# A minibinder for a cro/C1-type helix-turn-helix domain

The binder covers a surface with two kinds of chemistry: a charged stretch rich in lysine and arginine, and a neighboring patch of phenylalanine, leucine and asparagine. This surface belongs to an HTH cro/C1-type domain-containing protein from Cytophagales. All structures and binding effects described here are computed, and none is measured.

Target sequence: MGDFIRKLRESKDMPLRKLAAELDIDQSTLSKYERGERLIKEELIPKLAVFFNVNEERLRISYMGDKILFSILNDQRAEEILEVAEEKLKYYKNLHAKQGNIF

Starting binder, 80 residues: SVDALVADVVGDVAEDFQDENPLMSVEEYKQLLKGSPVIKKVREVARKAINSGDYNKVILMIKLQNMLKEELKEIVRELQ

Here is the predicted structure of the unmutated complex.
Amino acid sequence: MGDFIRKLRESKDMPLRKLAAELDIDQSTLSKYERGERLIKEELIPKLAVFFNVNEERLRISYMGDKILFSILNDQRAEEILEVAEEKLKYYKNLHAKQGNIF
Amino acid sequence: SVDALVADVVGDVAEDFQDENPLMSVEEYKQLLKGSPVIKKVREVARKAINSGDYNKVILMIKLQNMLKEELKEIVRELQ
């Protein structure tokens, strides 16, 4: 999400300090958000959606993806964890779709 | 420097943790982290990553943040 916000800001030829002031945060904090070094605060998502006129729900999905990755990126098993999570999601969706045909 | 990086990450974690856990102030959370043995571990991880010259700063920052956040969770759990 941070890289997307940086591209939106730069597309408006906006300096970092102006967006930081709009969000009421430090420039150093915004810089970290844009580089992906710190998880963007959830409370900023509606402000960003309104300010840049972008879909808030798409930003929330990107935020949730970032939040999940922040919890696992420093784990050696990160790729395996994601594979298992995807398999579990597929199982859940198949269970609802098939009404538990075997159960 | 390593000390400047560690101080910066401690501040970031204290702010983010306080948002979700308003039991204490940001400054109180900073002091809990500074007084914990975790600071030595965090400093060593940062020092080794920087001295190796082959590190991803985004991954390092996330790792250090997770180490400090887990320490605050344990400290708060023990107080309650």
């Amino acid at each position: 999400m941070g890289d997307f916000i940086r591209k939106l800001r730069e597309s408006k030829d906006m300096p970092l300090r102006k967006l930081a002031a709009e969000l009421d945060i430090d420039q150093s904090t915004l810089s970290k958000y844009e580089r992906g070094e710190r998880l963007i605060k959830e409370e900023l998502i509606p402000k960003l959606a309104v300010f840049f006129n972008v879909n808030e729900e798409r930003l929330r999905i990107s935020y949730m993806g970032d939040k999940i990755l922040f919890s696992i990126l420093n784990d050696q098993r990160a790729e395996e964890i994601l594979e298992v999570a995807e398999e579990k999601l597929k199982y859940y969706k198949n269970l609802h779709a098939k009404q538990g045909n075997i159960f | 420097s390593v000390d400047a990086l560690v101080a910066d990450v401690v501040g970031d974690v204290a702010e983010d943790f306080q948002d979700e856990n308003p039991l204490m102030s940001v400054e109180e959370y900073k002091q809990l982290l500074k007084g914990s043995p975790v600071i030595k571990k965090v400093r060593e991880v940062a020092r080794k990553a920087i001295n190796s010259g082959d590190y991803n700063k985004v991954i390092l920052m996330i790792k250090l943040q997770n180490m400090l956040k887990e320490e605050l969770k344990e400290i708060v759990r023990e107080l309650q």

Helix 1 of the binder presents acidic side chains to target K32, R38 and K41. Helix 4 runs across the target loop at E37 and on to target F70, L73 and N74. Substitutions are always in the binder. Each mutant is built on and compared with the reference, the best design so far, which is initially the starting binder.

## The contact faces of helices 1 and 4

As a result of D12N/E15Q/K57V/V58I, much of the predicted affinity is lost. In the reference, binder D12 forms salt bridges with target K32 and R38, and binder E15 also pairs with R38. Amides keep roughly the same shape without the charge, a plausible reason why the mutant has no reliable placement. The helix 4 substitutions, near target E37, may also contribute.

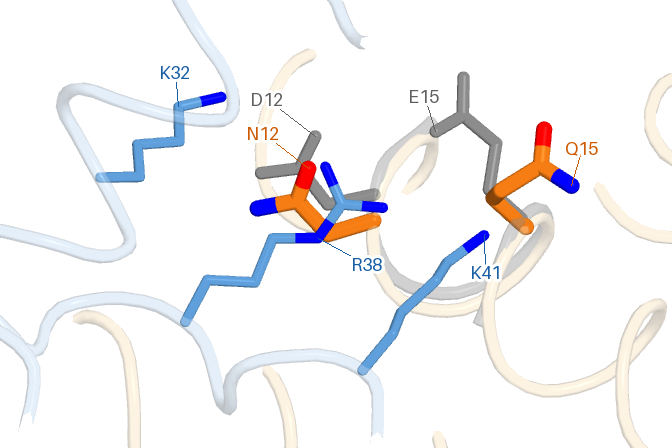
D12N and E15Q laid onto the reference pose, with old side chains in gray, new ones in orange, and target K32, R38 and K41 in blue. Here and below, any dashes link polar atoms that lie close in one sampled model; the text counts only contacts that most of the models share.

Here M61L/K63M lowers predicted binding. In helix 4, L61 still rests against target E37 and M63 against target N74, as their predecessors do, while binder K57 loses its contact with E37. These small differences do not clearly explain the drop.

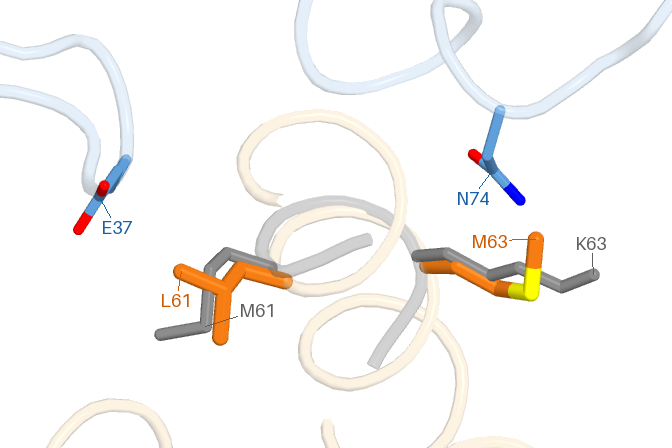
M61L and K63M beside target E37 and N74.

For D19N/Q65Y, the computed verdict is strongly destabilizing for binding. Binder D19 bridges to target K41, though it also lies near the like-charged target E43, and binder Q65 hydrogen-bonds to the backbone of target E37. Asparagine cannot make the salt bridge, and tyrosine may be too bulky to replace the glutamine. Either could explain why the mutant finds no dependable binding mode.

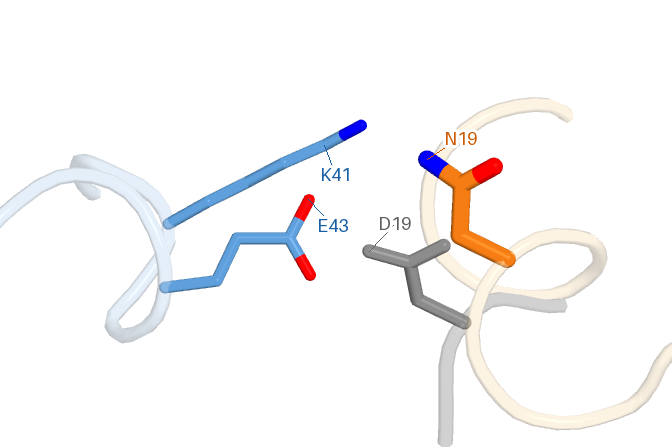
D19N near target K41 and E43.

Mutant D12G/E15Q/K63Q/N66D behaves as a severely compromised binder in the prediction, and its position on the target is uncertain. It removes charges facing target K32 and R38, and glycine tends to weaken a helix. Binder N66 hydrogen-bonds to target N74 and the backbone of target F70, whereas aspartate has no side-chain hydrogen to donate. These effects cannot be separated from each other or from K63Q.

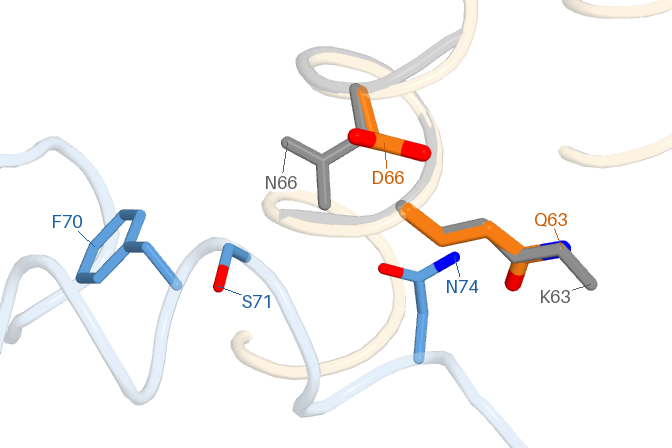
N66D and K63Q laid onto the reference pose, near target F70, S71 and N74.

V58P/M61L/K63M/K73Q seems to help modelled binding, and this mutant becomes the reference. Binder V58 only grazes target R35, G36 and E37, but P58 sits against E37. Binder I62 also gains contact with E37, while binder K57 loses it. Because M61L/K63M alone is unfavorable, the benefit appears to need V58P, K73Q or both. Proline, which fits well near the start of a helix, is the likelier cause, since binder position 73 makes no lasting target contact.

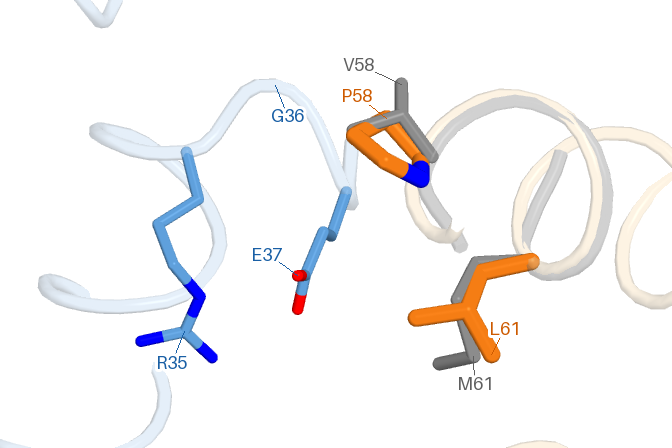
V58P and M61L beside target R35, G36 and E37.

## The acidic row and the helix 3 surface

Once D12N/P58V is made, the predicted interaction is badly undermined, and no trustworthy complex emerges. The mutant gives up both the charge between target K32 and R38 and the proline against target E37. Earlier designs dock with valine at 58, so suspicion falls mainly on D12N.

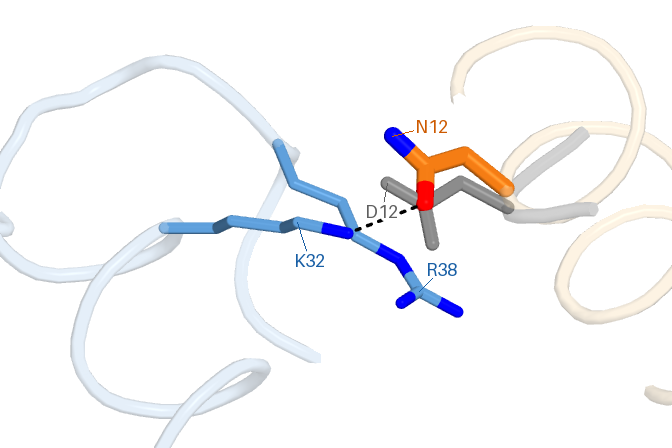
D12N with target K32 and R38.

As a result of K40E, predicted affinity is essentially neither gained nor lost, and the reference stays. Neither lysine nor glutamate at this helix 3 position holds a contact with the target, which probably explains why a charge reversal is tolerated.

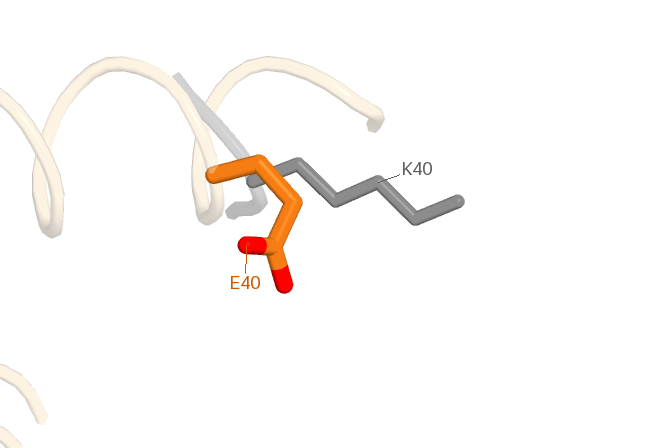
K40E, with no target residue close enough to draw.

Here D12A/P58L sharply lowers predicted binding, leaving the docking unresolved. Alanine suits a helix but offers no charge to target K32 and R38. Leucine also puts a larger side chain where proline meets target E37, so the blame may be shared.

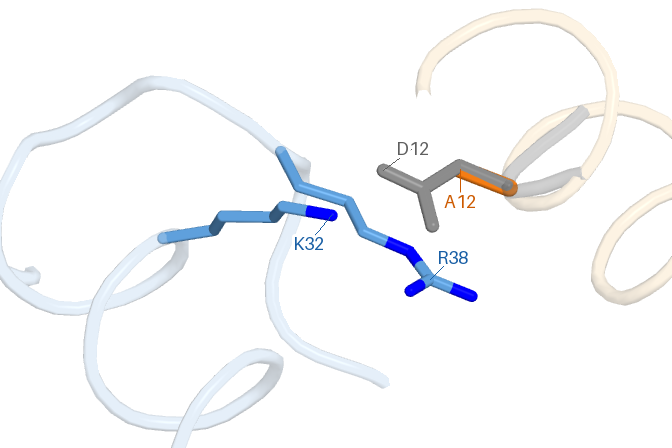
D12A laid onto the reference pose, with target K32 and R38.

For D16E, the computed verdict is strongly destabilizing, with no credible placement on the target. Binder D16 forms a salt bridge with target R38. Glutamate keeps the charge and adds only a methylene group, which suggests that the reach and geometry of the carboxylate matter here as well.

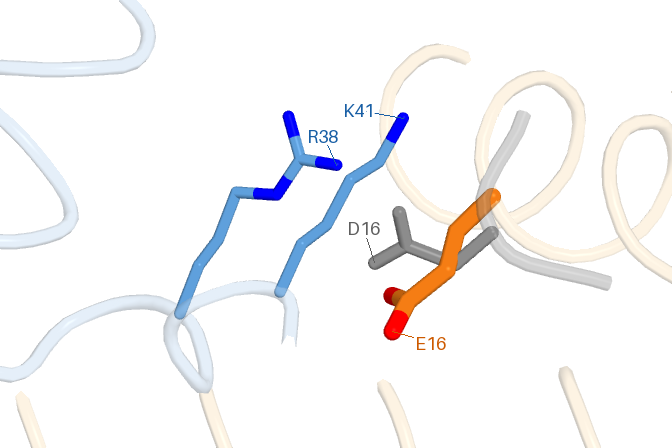
D16E near target R38 and K41.

## Around target L73 and N74

Mutant I59A/E78S behaves as an improved binder in the prediction and becomes the reference. In helix 4, I59 leans on target L73, whereas A59 hardly reaches it. Meanwhile binder M63 gains a backbone hydrogen bond with target N74, and binder N66 nestles against that same residue. The smaller side chain may let the helix settle closer. Binder position 78 stays off the interface, though its contribution is not isolated.

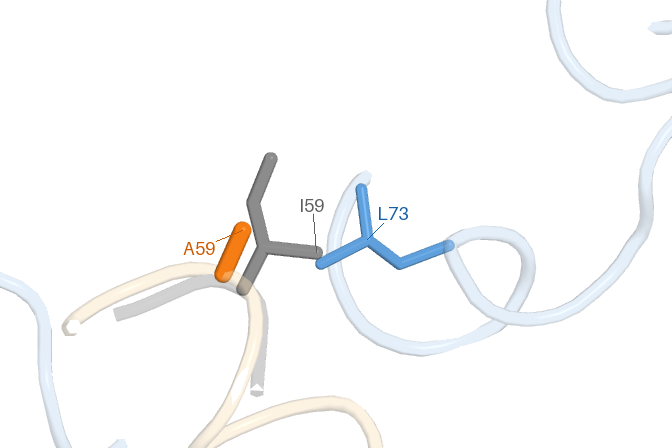
I59A next to target L73.

D12I/D16H/A59T/I62M seems to hurt modelled binding severely. The binder adopts a different pose in which none of the substituted positions keeps hold of the target. Gone are the salt bridges from binder D12 and D16, along with the contacts of binder I62 with target E37, R38, F70 and L73. Both helices change, so no single cause stands out.

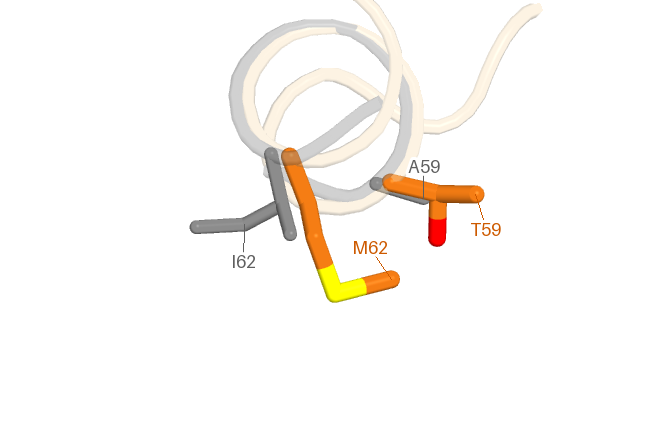
I62M and A59T, with the reference binder laid onto the new pose and no target residue close enough to draw.

Once M63Q is made, the predicted interaction is weakened. Binder M63 lies against target L73 and N74 and has a backbone hydrogen bond with N74. Glutamine still touches N74 but loses the L73 contact and the hydrogen bond, and binder N66 fits less snugly against N74. Methionine's nonpolar chain probably suits the leucine better than an amide does.

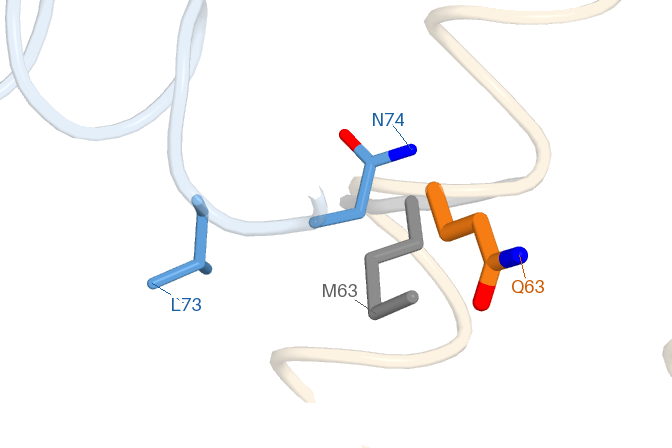
M63Q beside target L73 and N74.

As a result of A59I/L79Q, predicted affinity is lost. Isoleucine regains its contact with target L73, but the backbone hydrogen bond of binder M63 and the close fit of binder N66, both with target N74, disappear. This mirrors the earlier gain and supports a small residue at 59. L79Q lies away from the target but could still contribute.

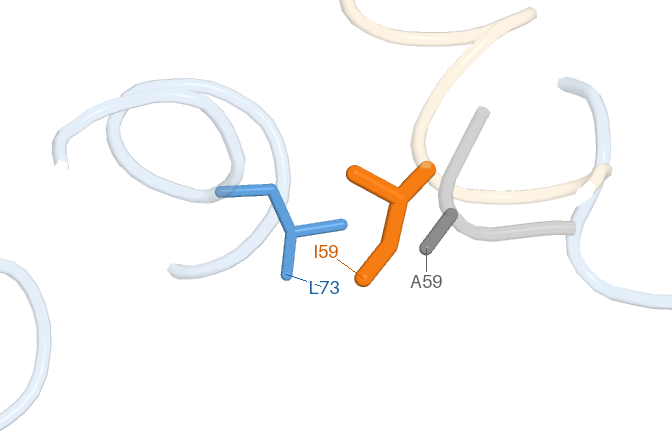
A59I next to target L73.

## The charged stretch and the binder's outer surface

Here D12S alone drastically lowers predicted binding, and the binder cannot be placed with any certainty. Serine can form hydrogen bonds, but it is short and neutral and cannot form salt bridges with target K32 and R38. This isolates the importance of D12 and fits every other replacement tried there.

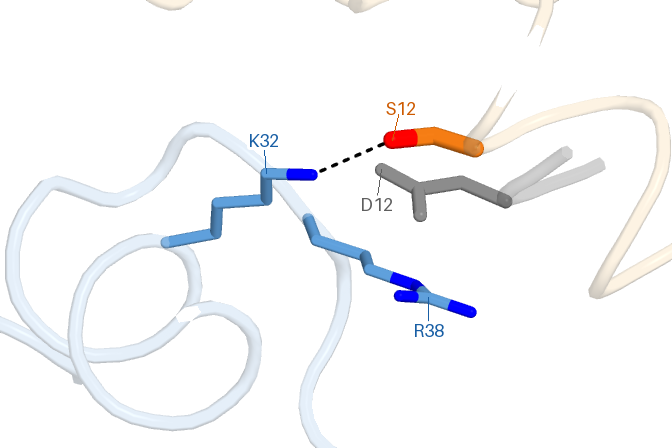
D12S with target K32 and R38.

For D12N/E15S/P58E/Q65R, the computed verdict is strongly destabilizing. The binder shifts to another pose, with all the substituted positions out of stable contact. Helix 1 loses charges that pair with target K32 and R38. In the reference pose, binder E58 would also face the like charge of target E37, and arginine would replace the glutamine bonded to that residue's backbone.

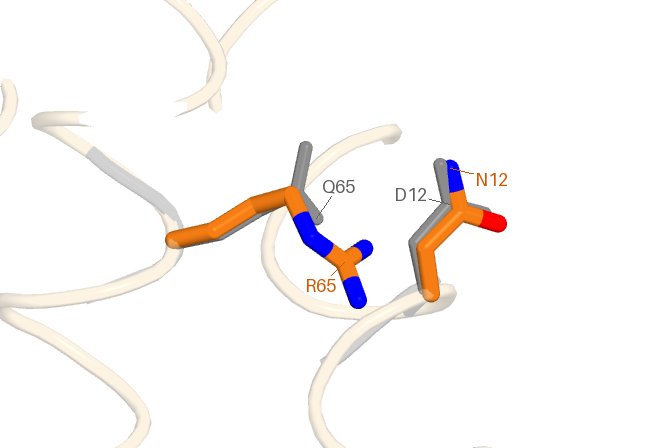
D12N and Q65R, with the reference binder laid onto the new pose and no target residue close enough to draw.

Mutant D8L/K57Y/L61K/Q65H behaves as a greatly compromised binder in the prediction, with no well-defined complex. Leucine cannot keep the salt bridge from binder D8 to target K32. The other substitutions all surround target E37, where binder K57 makes a glancing contact, L61 a close one and Q65 a hydrogen bond to the backbone. Any benefit from putting lysine near that glutamate is evidently insufficient.

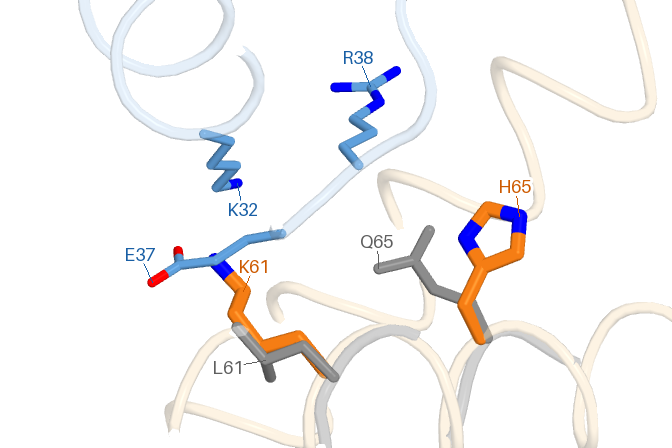
Q65H and L61K laid onto the reference pose, with target K32, E37 and R38.

D8Y seems to hurt modelled binding greatly, and the docking again becomes unreliable. A neutral aromatic ring replaces the carboxylate paired with target K32. Lost charge would account for both this mutant and the one carrying D8L, although added bulk may matter too.

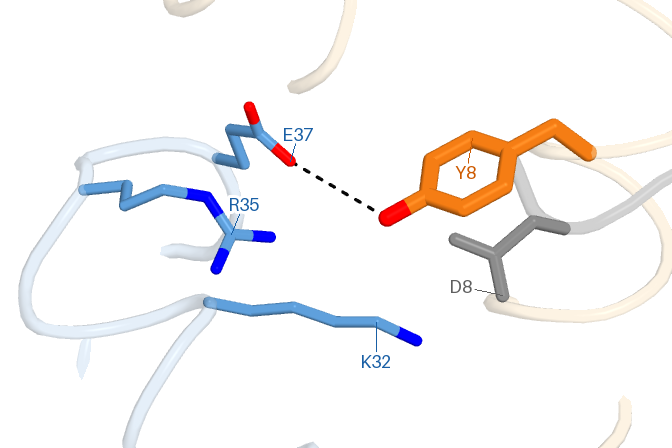
D8Y near target K32, R35 and E37.

Once D12Q/N66L is made, the predicted interaction is deeply undermined, and no convincing pose remains. Glutamine lacks the charge for target K32 and R38, and leucine cannot make the side-chain hydrogen bonds to target N74 and the F70 backbone. Losing D12 could be enough by itself, so the cost of N66L is unknown.

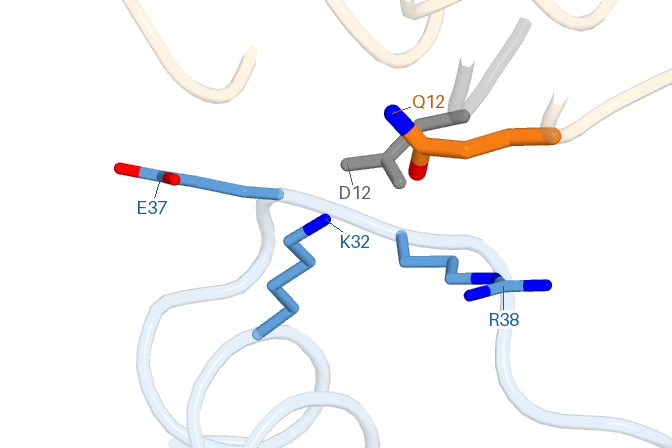
D12Q with target K32, E37 and R38.

As a result of R43K, predicted affinity is gained, and this mutant becomes the reference. Binder position 43 lies in helix 3 and has no persistent target contact as either arginine or lysine. The contacts do not explain the improvement.

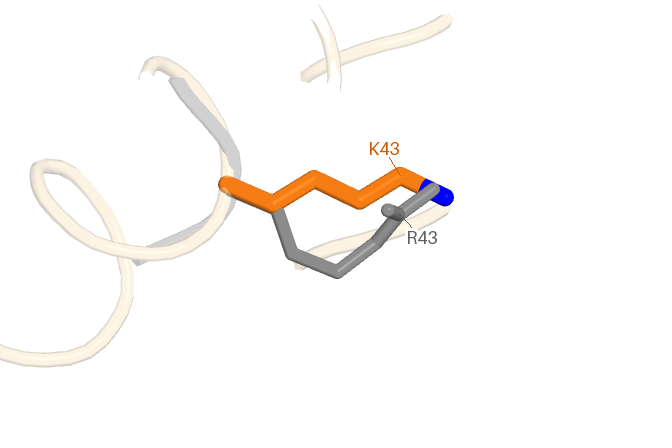
R43K, with no target residue close enough to draw.

## What the target wants

The best design carries R43K/V58P/I59A/M61L/K63M/K73Q/E78S. It is predicted to bind far better than the starting binder, and its interface is modelled with confidence.

Final binder: SVDALVADVVGDVAEDFQDENPLMSVEEYKQLLKGSPVIKKVKEVARKAINSGDYNKPALLIMLQNMLKEELQEIVRSLQ

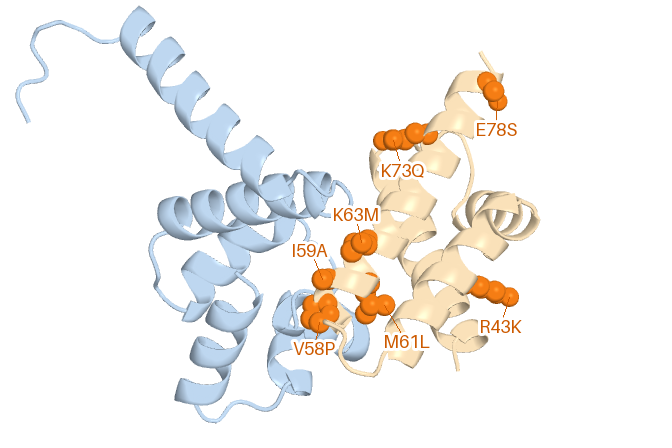
The final complex, with the target in pale blue, the binder in pale orange and side chains that differ from the start as orange spheres.

On binder helix 1, the predictions favor an intact acidic row: D8 for target K32, D12 for K32 and R38, E15 for R38, D16 for R38 and K41, and D19 for K41. Single substitutions give the firmest support to aspartate at 8, 12 and 16. E15 and D19 are changed only in combinations, so their individual importance is less certain.

On binder helix 4, the predictions favor nonpolar contacts alongside amide hydrogen bonds. P58 and L61 rest against target E37, I62 spans target E37, R38, F70 and L73, and M63 covers target L73 and N74. A small residue at 59 appears to allow a closer fit at N74. Binder Q65 bonds to the target E37 backbone, and binder N66 to target N74 and the F70 backbone, though neither is tested alone.

The changes to avoid, according to the predictions, are neutralizing the helix 1 acids, lengthening D16 to glutamate, replacing M63 with glutamine and, more tentatively, restoring bulk at 59.